# Side-chain replacements in a nanobody against an aryl carrier protein

An aspartate on one of the target's helices sits at the centre of this site, where the backbone of a nanobody's CDR2 loop lines up to hydrogen-bond with it. The target is a bifunctional isochorismate lyase/aryl carrier protein from Actinomycetes, possibly just one domain of it. All structures and outcomes here are computed, and none has been tested in an experiment.

Target: MSDDSTLTRDGVRAEIAELLYEDPAELTDDEDLVDFGLDSVRIMSLVERWRKRGVKITFAELAERSTLAEWWEVLEAR

Starting nanobody: DVQLQASGGGSVQAGGSLRLSCVASQNILSFNNMGWYRQVPGSQRERVALIGKKRIAYAGSVEGRFTISRDNAKNSIYLQMNNLKPEDSAVYYCRALGDDLYWGQGTQVTVSS

Backbone model:
């Protein structure tokens, strides 16, 4: 299966951590992403990147949620 | 252009205290978060404490002993380090995350047993 079109929890963790200049191991499932440094510009960058890979996700769906666990619940359904 | 100036390092006996300061060249409320990181030679920098918009986080090894704080009027963050241990010896760096990542100069902390 092509990895370019399929998201995984660990892949999402790595992409978020990269944007925040953090080791993925520092981003636990329950860490508050905003306090970790995630902002609207970075969220939109992730949305844009994932939509180009075919993921049907919106900024609002992610921005309403504060943790990786919550993000993964939305993303895995897509 | 963002500049972070860290100070307050030094030598202390185990059980002692030090207070680190970091002064930013701009309004620190404009950053997404700020924090203190430390590094021993041959190792990666590790996060010690982070102060964000809503909450503060600490590395498990320093929780209960270190306190990060913010003074918006002085564009500064601080790290109060109590009950210091030899394993706390490292170069300590101030970090700010905004549009980009900014690091201050390191300040050496040396804890003798």
């Amino acid at each position: 299966m092509s990895d370019d079109s399929t998201l995984t929890r660990d892949g999402v963790r790595a992409e978020i951590a990269e944007l925040l200049y953090e080791d993925p191991a520092e981003l636990t499932d329950d860490e508050d992403l905003v306090d970790f440094g995630l902002d609207s510009v970075r969220i939109m960058s992730l949305v844009e990147r994932w939509r180009k890979r075919g993921v049907k996700i919106t900024f609002a769906e992610l921005a309403e949620r504060s943790t990786l666990a919550e993000w993964w619940e939305v993303l895995e359904a897509r | 252009d963002v500049q972070l100036q860290a100070s307050g390092g030094g030598s202390v006996q185990a059980g002692g205290s030090l207070r680190l300061s970091c002064v930013a060249s701009q309004n620190i409320l404009s950053f997404n978060n700020m924090g203190w990181y430390r590094q021993v030679p041959g190792s990666q920098r590790e996060r010690v404490a982070l102060i964000g918009k809503k909450r503060i986080a600490y590395a498990g090894s320093v929780e209960g002993r270190f306190t990060i704080s913010r003074d918006n009027a002085k564009n500064s963050i601080y790290l109060q380090m109590n009950n210091l241990k030899p394993e706390d010896s490292a170069v300590y760096y101030c970090r700010a995350l905004g549009d980009d990542l900014y690091w201050g100069q390191g300040t050496q902390v040396t804890v003798s047993s």

Numbering runs sequentially along each chain and follows no antibody scheme. The aspartate is the target's D35, met by binder residues 53 to 55. CDR1 reaches the target's D35, F36, G37 and D39, CDR3 lies against its L20, Y21 and R42, and the framework contacts its E22 and E26.

Every replacement is in the binder. Each variant is compared with the parent sequence, the best design up to that point.

## N32W and K53Y

With N32W in CDR1 and K53Y in CDR2, predicted affinity falls sharply, and no reliable complex emerges. The parent's N32 hydrogen-bonds to the target's D39 and G37 backbone, while K53 reaches D35 through its own backbone. Tryptophan may crowd a polar spot and tyrosine removes a positive charge near acidic residues, but either could be responsible.

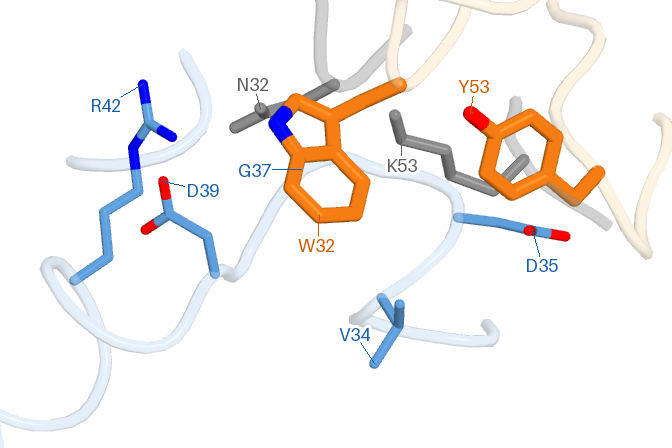
N32W and K53Y beside target V34, D35, G37, D39 and R42, with old side chains gray, new ones orange and target residues blue. Here and below, any dashes link polar atoms that lie close in one sampled model; the text follows the consensus of the predictions, so the two can differ.

## D99L

Predicted affinity is far lower with D99L in CDR3, and the binder's placement becomes uncertain. D99 only grazes the target's R42, so direct contacts do not explain this. Its charge may complement that arginine at a distance, or it may help shape the loop.

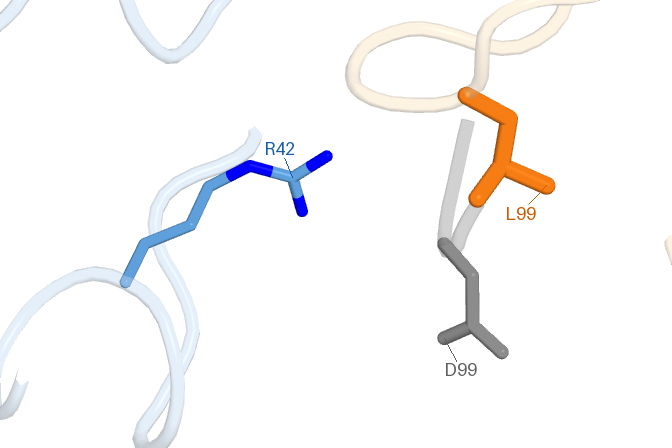
D99L near target R42, with the variant overlaid on the parent's pose.

## K54R and L97M

Pairing K54R in CDR2 with L97M in CDR3 raises predicted affinity. R54 keeps the backbone hydrogen bond to target D35, and M97 still packs against target L20, Y21 and G37, though no longer R42.

Elsewhere, binder R47 gains a salt bridge to target E22, and R55 gains one to target D32 and rests against F36, while CDR1 loses hydrogen bonds. Better charge pairing may outweigh that loss, though neither replacement can be credited alone. Both enter the parent sequence.

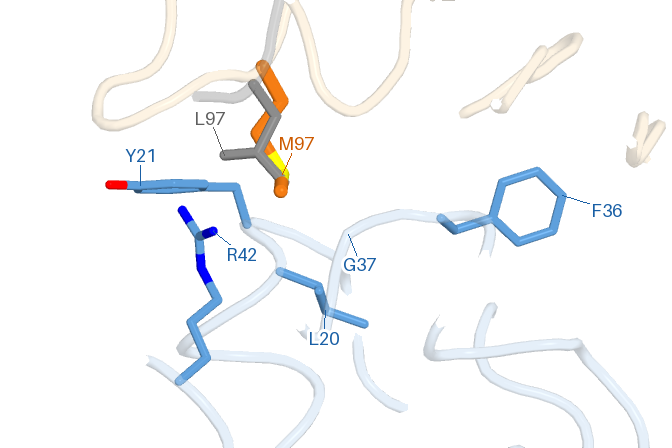
L97M among target L20, Y21, F36, G37 and R42.

## N32L

N32L sends predicted affinity far below the parent's, with no dependable binding pose. In this parent, N32 simply packs against target G37. Leucine is similar in size, so the likelier problem is a nonpolar group beside the target's backbone and its charged D39.

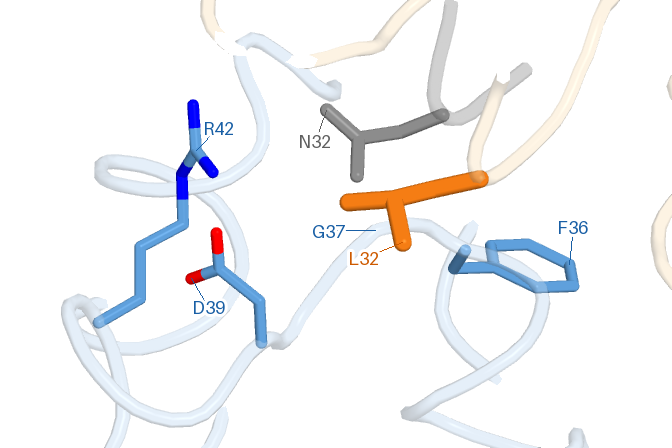
N32L next to target F36, G37, D39 and R42.

## R55F

Predicted affinity falls steeply with R55F in CDR2, and the complex cannot be modelled with confidence. R55 lies against target D32, D35 and F36 and forms a salt bridge with D32. Phenylalanine could in principle pack on F36, but offers the aspartates no countercharge.

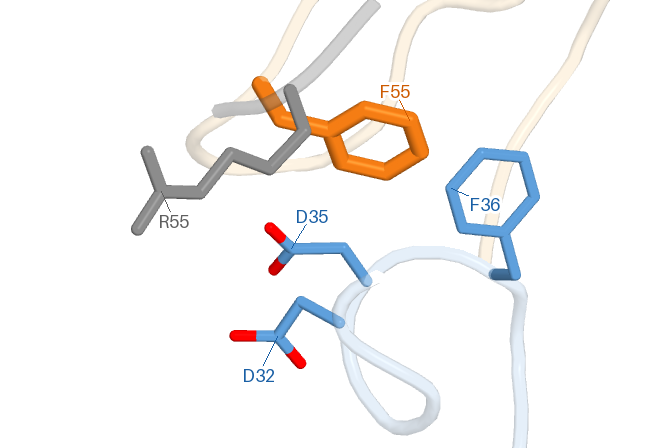
R55F beside target D32, D35 and F36.

## R55L

R55L also gives a much lower predicted affinity and an unresolved pose. Leucine is smaller than phenylalanine, so ring bulk alone is an unlikely explanation. Both put a hydrophobic group where arginine faces the target's aspartates.

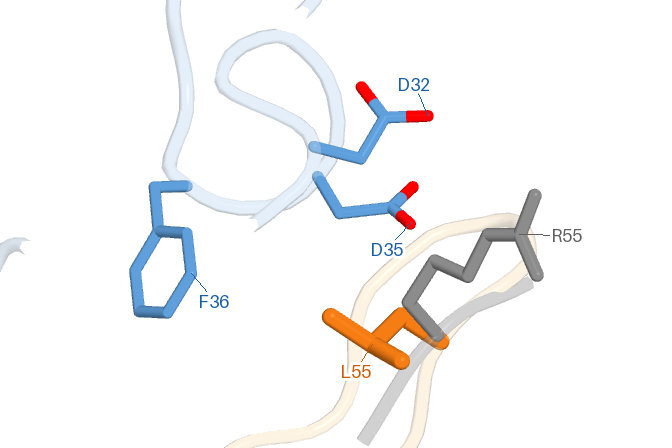
R55L with target D32, D35 and F36.

## A57H

Predicted affinity rises with A57H in CDR2. Alanine touches only target F36, whereas histidine packs against both F36 and D35 and hydrogen-bonds to D35. A ring that is both flat and polar seems well matched to these neighbours.

CDR1 also recovers its hydrogen bonds, although framework Y37 loses its bond to target E22 and R47 loses some contact with E26. H57 joins the parent sequence.

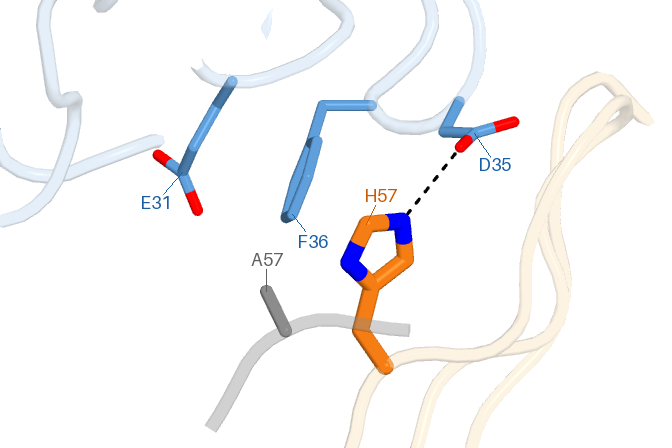
A57H near target E31, D35 and F36.

## R95W

For R95W in CDR3, predicted affinity is far lower and the pose is doubtful. In this parent R95 only brushes target Y21, which explains little. In the starting design, however, it pairs with target E22, so a bulky, uncharged ring may suit these surroundings poorly.

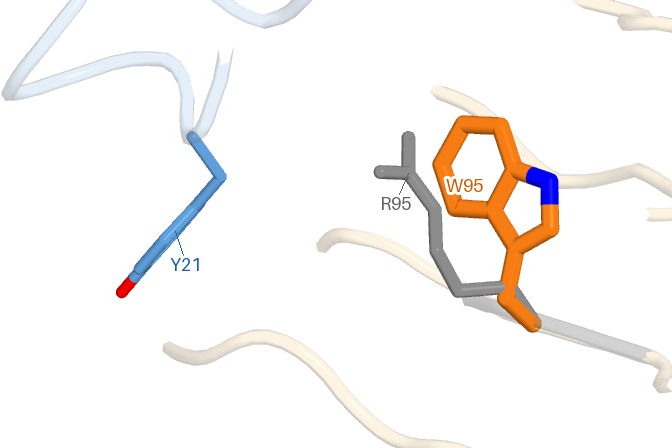
R95W near target Y21, superimposed on the parent's pose.

## L50P and L101I

Together, L50P in CDR2 and L101I in CDR3 lower predicted affinity greatly and leave no credible pose. The parent's L50 packs against target F36, and L101 against Y21. Proline may distort the strand leading into CDR2, and isoleucine's branching may alter the fit, but their effects cannot be separated.

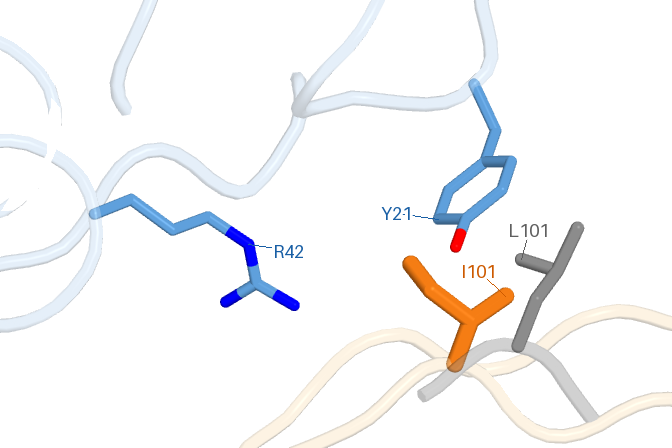
L101I beside target Y21 and R42.

## N32R

Predicted affinity falls with N32R. Arginine keeps the hydrogen bond to the target's G37 backbone, but merely packs against D39, where asparagine forms a hydrogen bond. It also brings a positive charge close to target R42, which loses its bond to the binder's G98 backbone. Repulsion is a plausible cause: even a largely acidic site has positive spots.

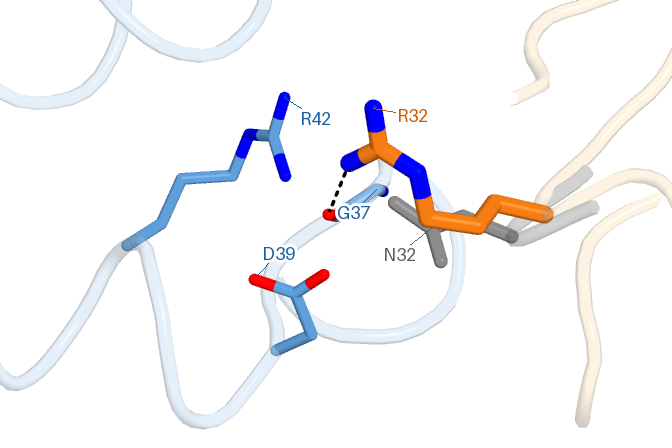
N32R among target G37, D39 and R42.

## R54Y and M97R

The combination of R54Y and M97R has a much lower predicted affinity, and its docking is unreliable. By now R54 forms a salt bridge with target D32 and packs on V34, while M97 lies against target L20, Y21, F36 and R42. Tyrosine cannot make that salt bridge, and arginine at 97 would put charge into a mostly hydrophobic patch beside R42. Either could account for the fall.

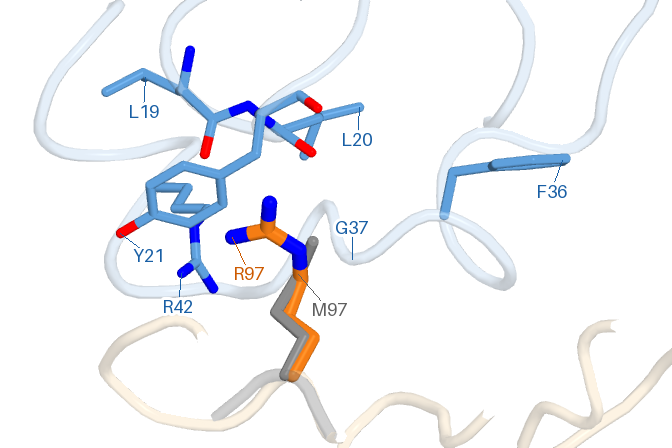
M97R overlaid on the parent's pose, with target L19, L20, Y21, F36, G37 and R42.

## D99L and L101D

Exchanging two CDR3 side chains through D99L and L101D makes predicted affinity fall sharply. Contacts look unchanged: residue 99 skims target Y21 and R42, and residue 101 rests on Y21. Aspartate is probably a poorer partner than leucine for that ring, but D99L is already costly alone, so the share due to L101D is unknown.

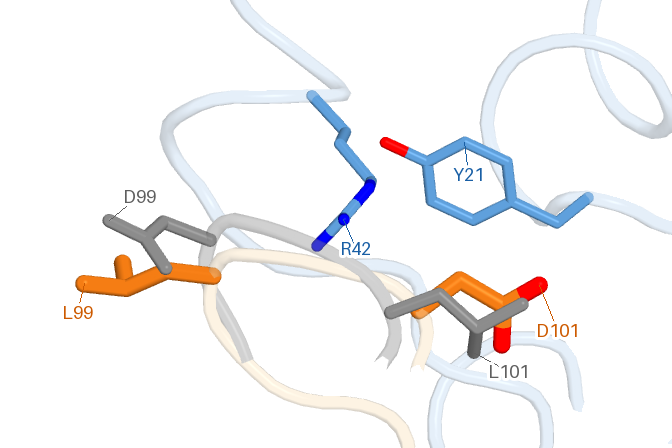
L101D and D99L near target Y21 and R42.

## M97L

M97L, which restores the starting residue, gives a higher predicted affinity. Leucine keeps the packing against target L20, Y21 and R42 and gives up F36. Meanwhile, binder Y37 regains its hydrogen bond to target E22, R47 bonds to the E26 backbone and R95 to the L20 backbone.

The more compact side chain may let these neighbours settle closer. L97 is carried forward, a reminder that one half of a favorable pair need not be the best choice at its position.

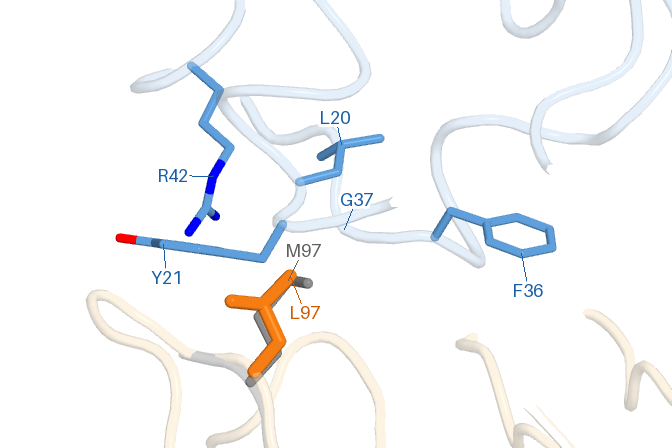
M97L among target L20, Y21, F36, G37 and R42.

## H57K and L101D

Predicted affinity is far lower when H57K accompanies L101D. Lysine forms a salt bridge with target E31 but abandons histidine's contacts with D35 and F36, while D101 stays against target Y21. Binder R47 loses bonds to target E22 and E26, and L50 leaves F36. The new salt bridge and some added packing apparently do not compensate, though neither replacement is isolated here.

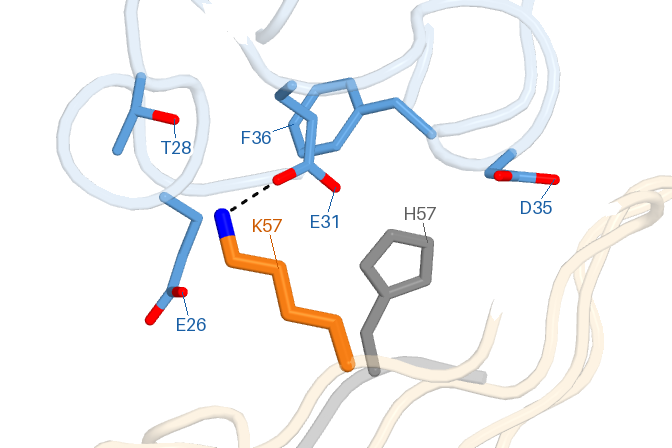
H57K with target E26, T28, E31, D35 and F36.

## R55K

R55K leaves predicted affinity essentially unchanged, and the parent sequence keeps arginine. Here either residue meets target D35 through a backbone hydrogen bond. Taken with R55F and R55L, this suggests that a flexible, positive side chain matters more than any particular salt bridge.

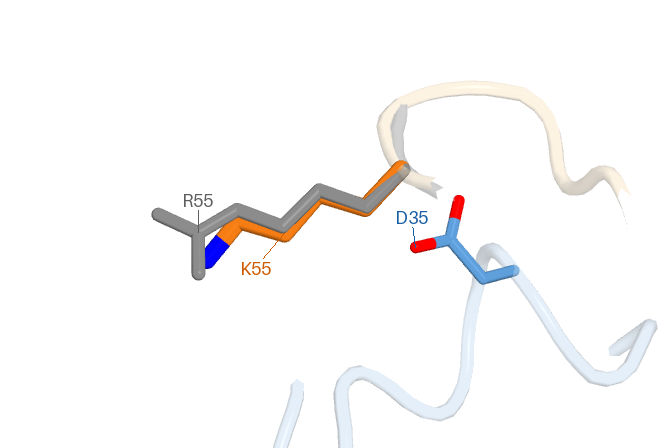
R55K beside target D35.

## H57W and R95M

With H57W and R95M, predicted affinity falls a long way and no trustworthy pose is found. Tryptophan may be too large for histidine's place against target D35 and F36. Methionine cannot reproduce R95's salt bridge to target E22 or its side-chain hydrogen bonding near the L20 and Y21 backbone. Either change could be the cause.

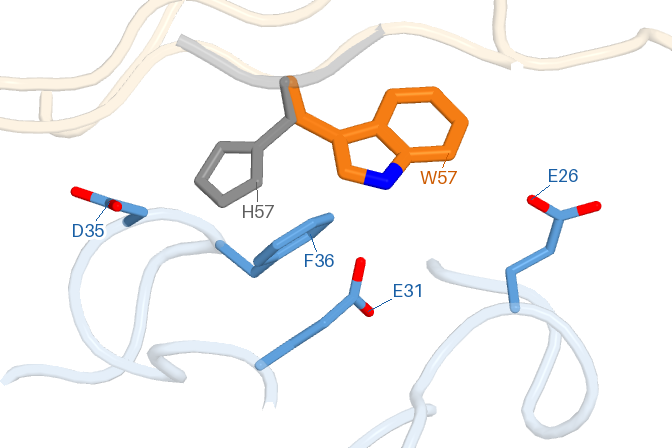
H57W placed on the parent's pose, near target E26, E31, D35 and F36.

## L97Y

L97Y lowers predicted affinity sharply. Tyrosine gains a hydrogen bond to target R42 and touches G37, but loses leucine's packing on Y21, and binder R95 loses its bond to the target's L20 backbone. The larger ring seems to fit poorly despite its new polar contact.

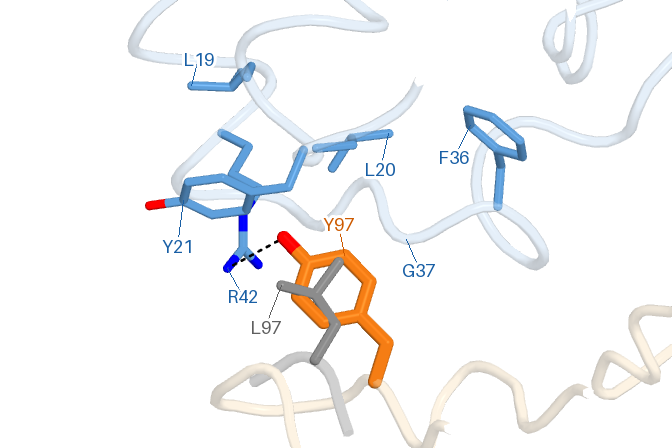
L97Y among target L19, L20, Y21, F36, G37 and R42.

## The resulting design

The best design overall differs from the start only by K54R and A57H. Its predicted affinity is far higher, and its interface is modelled with confidence.

Final nanobody: DVQLQASGGGSVQAGGSLRLSCVASQNILSFNNMGWYRQVPGSQRERVALIGKRRIHYAGSVEGRFTISRDNAKNSIYLQMNNLKPEDSAVYYCRALGDDLYWGQGTQVTVSS

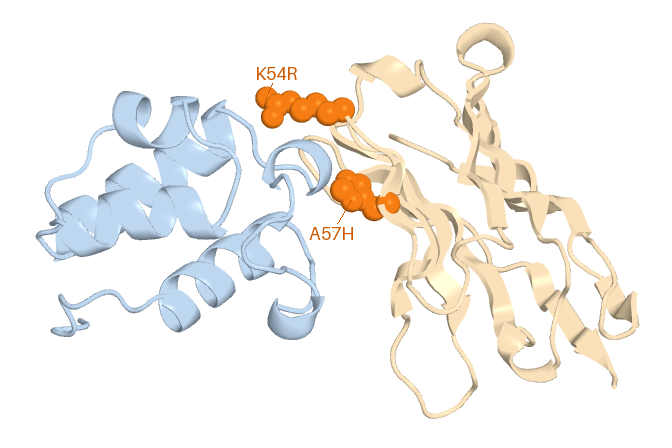
The final complex, with the target pale blue, the binder pale orange and side chains that differ from the start as orange spheres.

## What this target wants from a binder

The predictions favor a positively charged CDR2 whose backbone at 53 to 55 holds the target's D35. Arginine at 54 pairs with target D32, either arginine or lysine serves at 55, and histidine at 57 spans target D35 and F36. Binder Y37, R47 and R95 supply polar partners for the target's E22 and E26 region.

Hydrophobic contact is favored where binder L50 meets target F36 and where L97 and L101 meet the surface around target Y21. At 97, leucine is preferred to methionine or tyrosine. Position 32 favors a small, neutral, polar asparagine, and D99 is worth keeping despite its slight contact.

The predictions argue against hydrophobic replacements at 32, 55, 95 and 99, against added positive charge near the target's R42, and against gaining one attractive bond at the expense of the surrounding fit.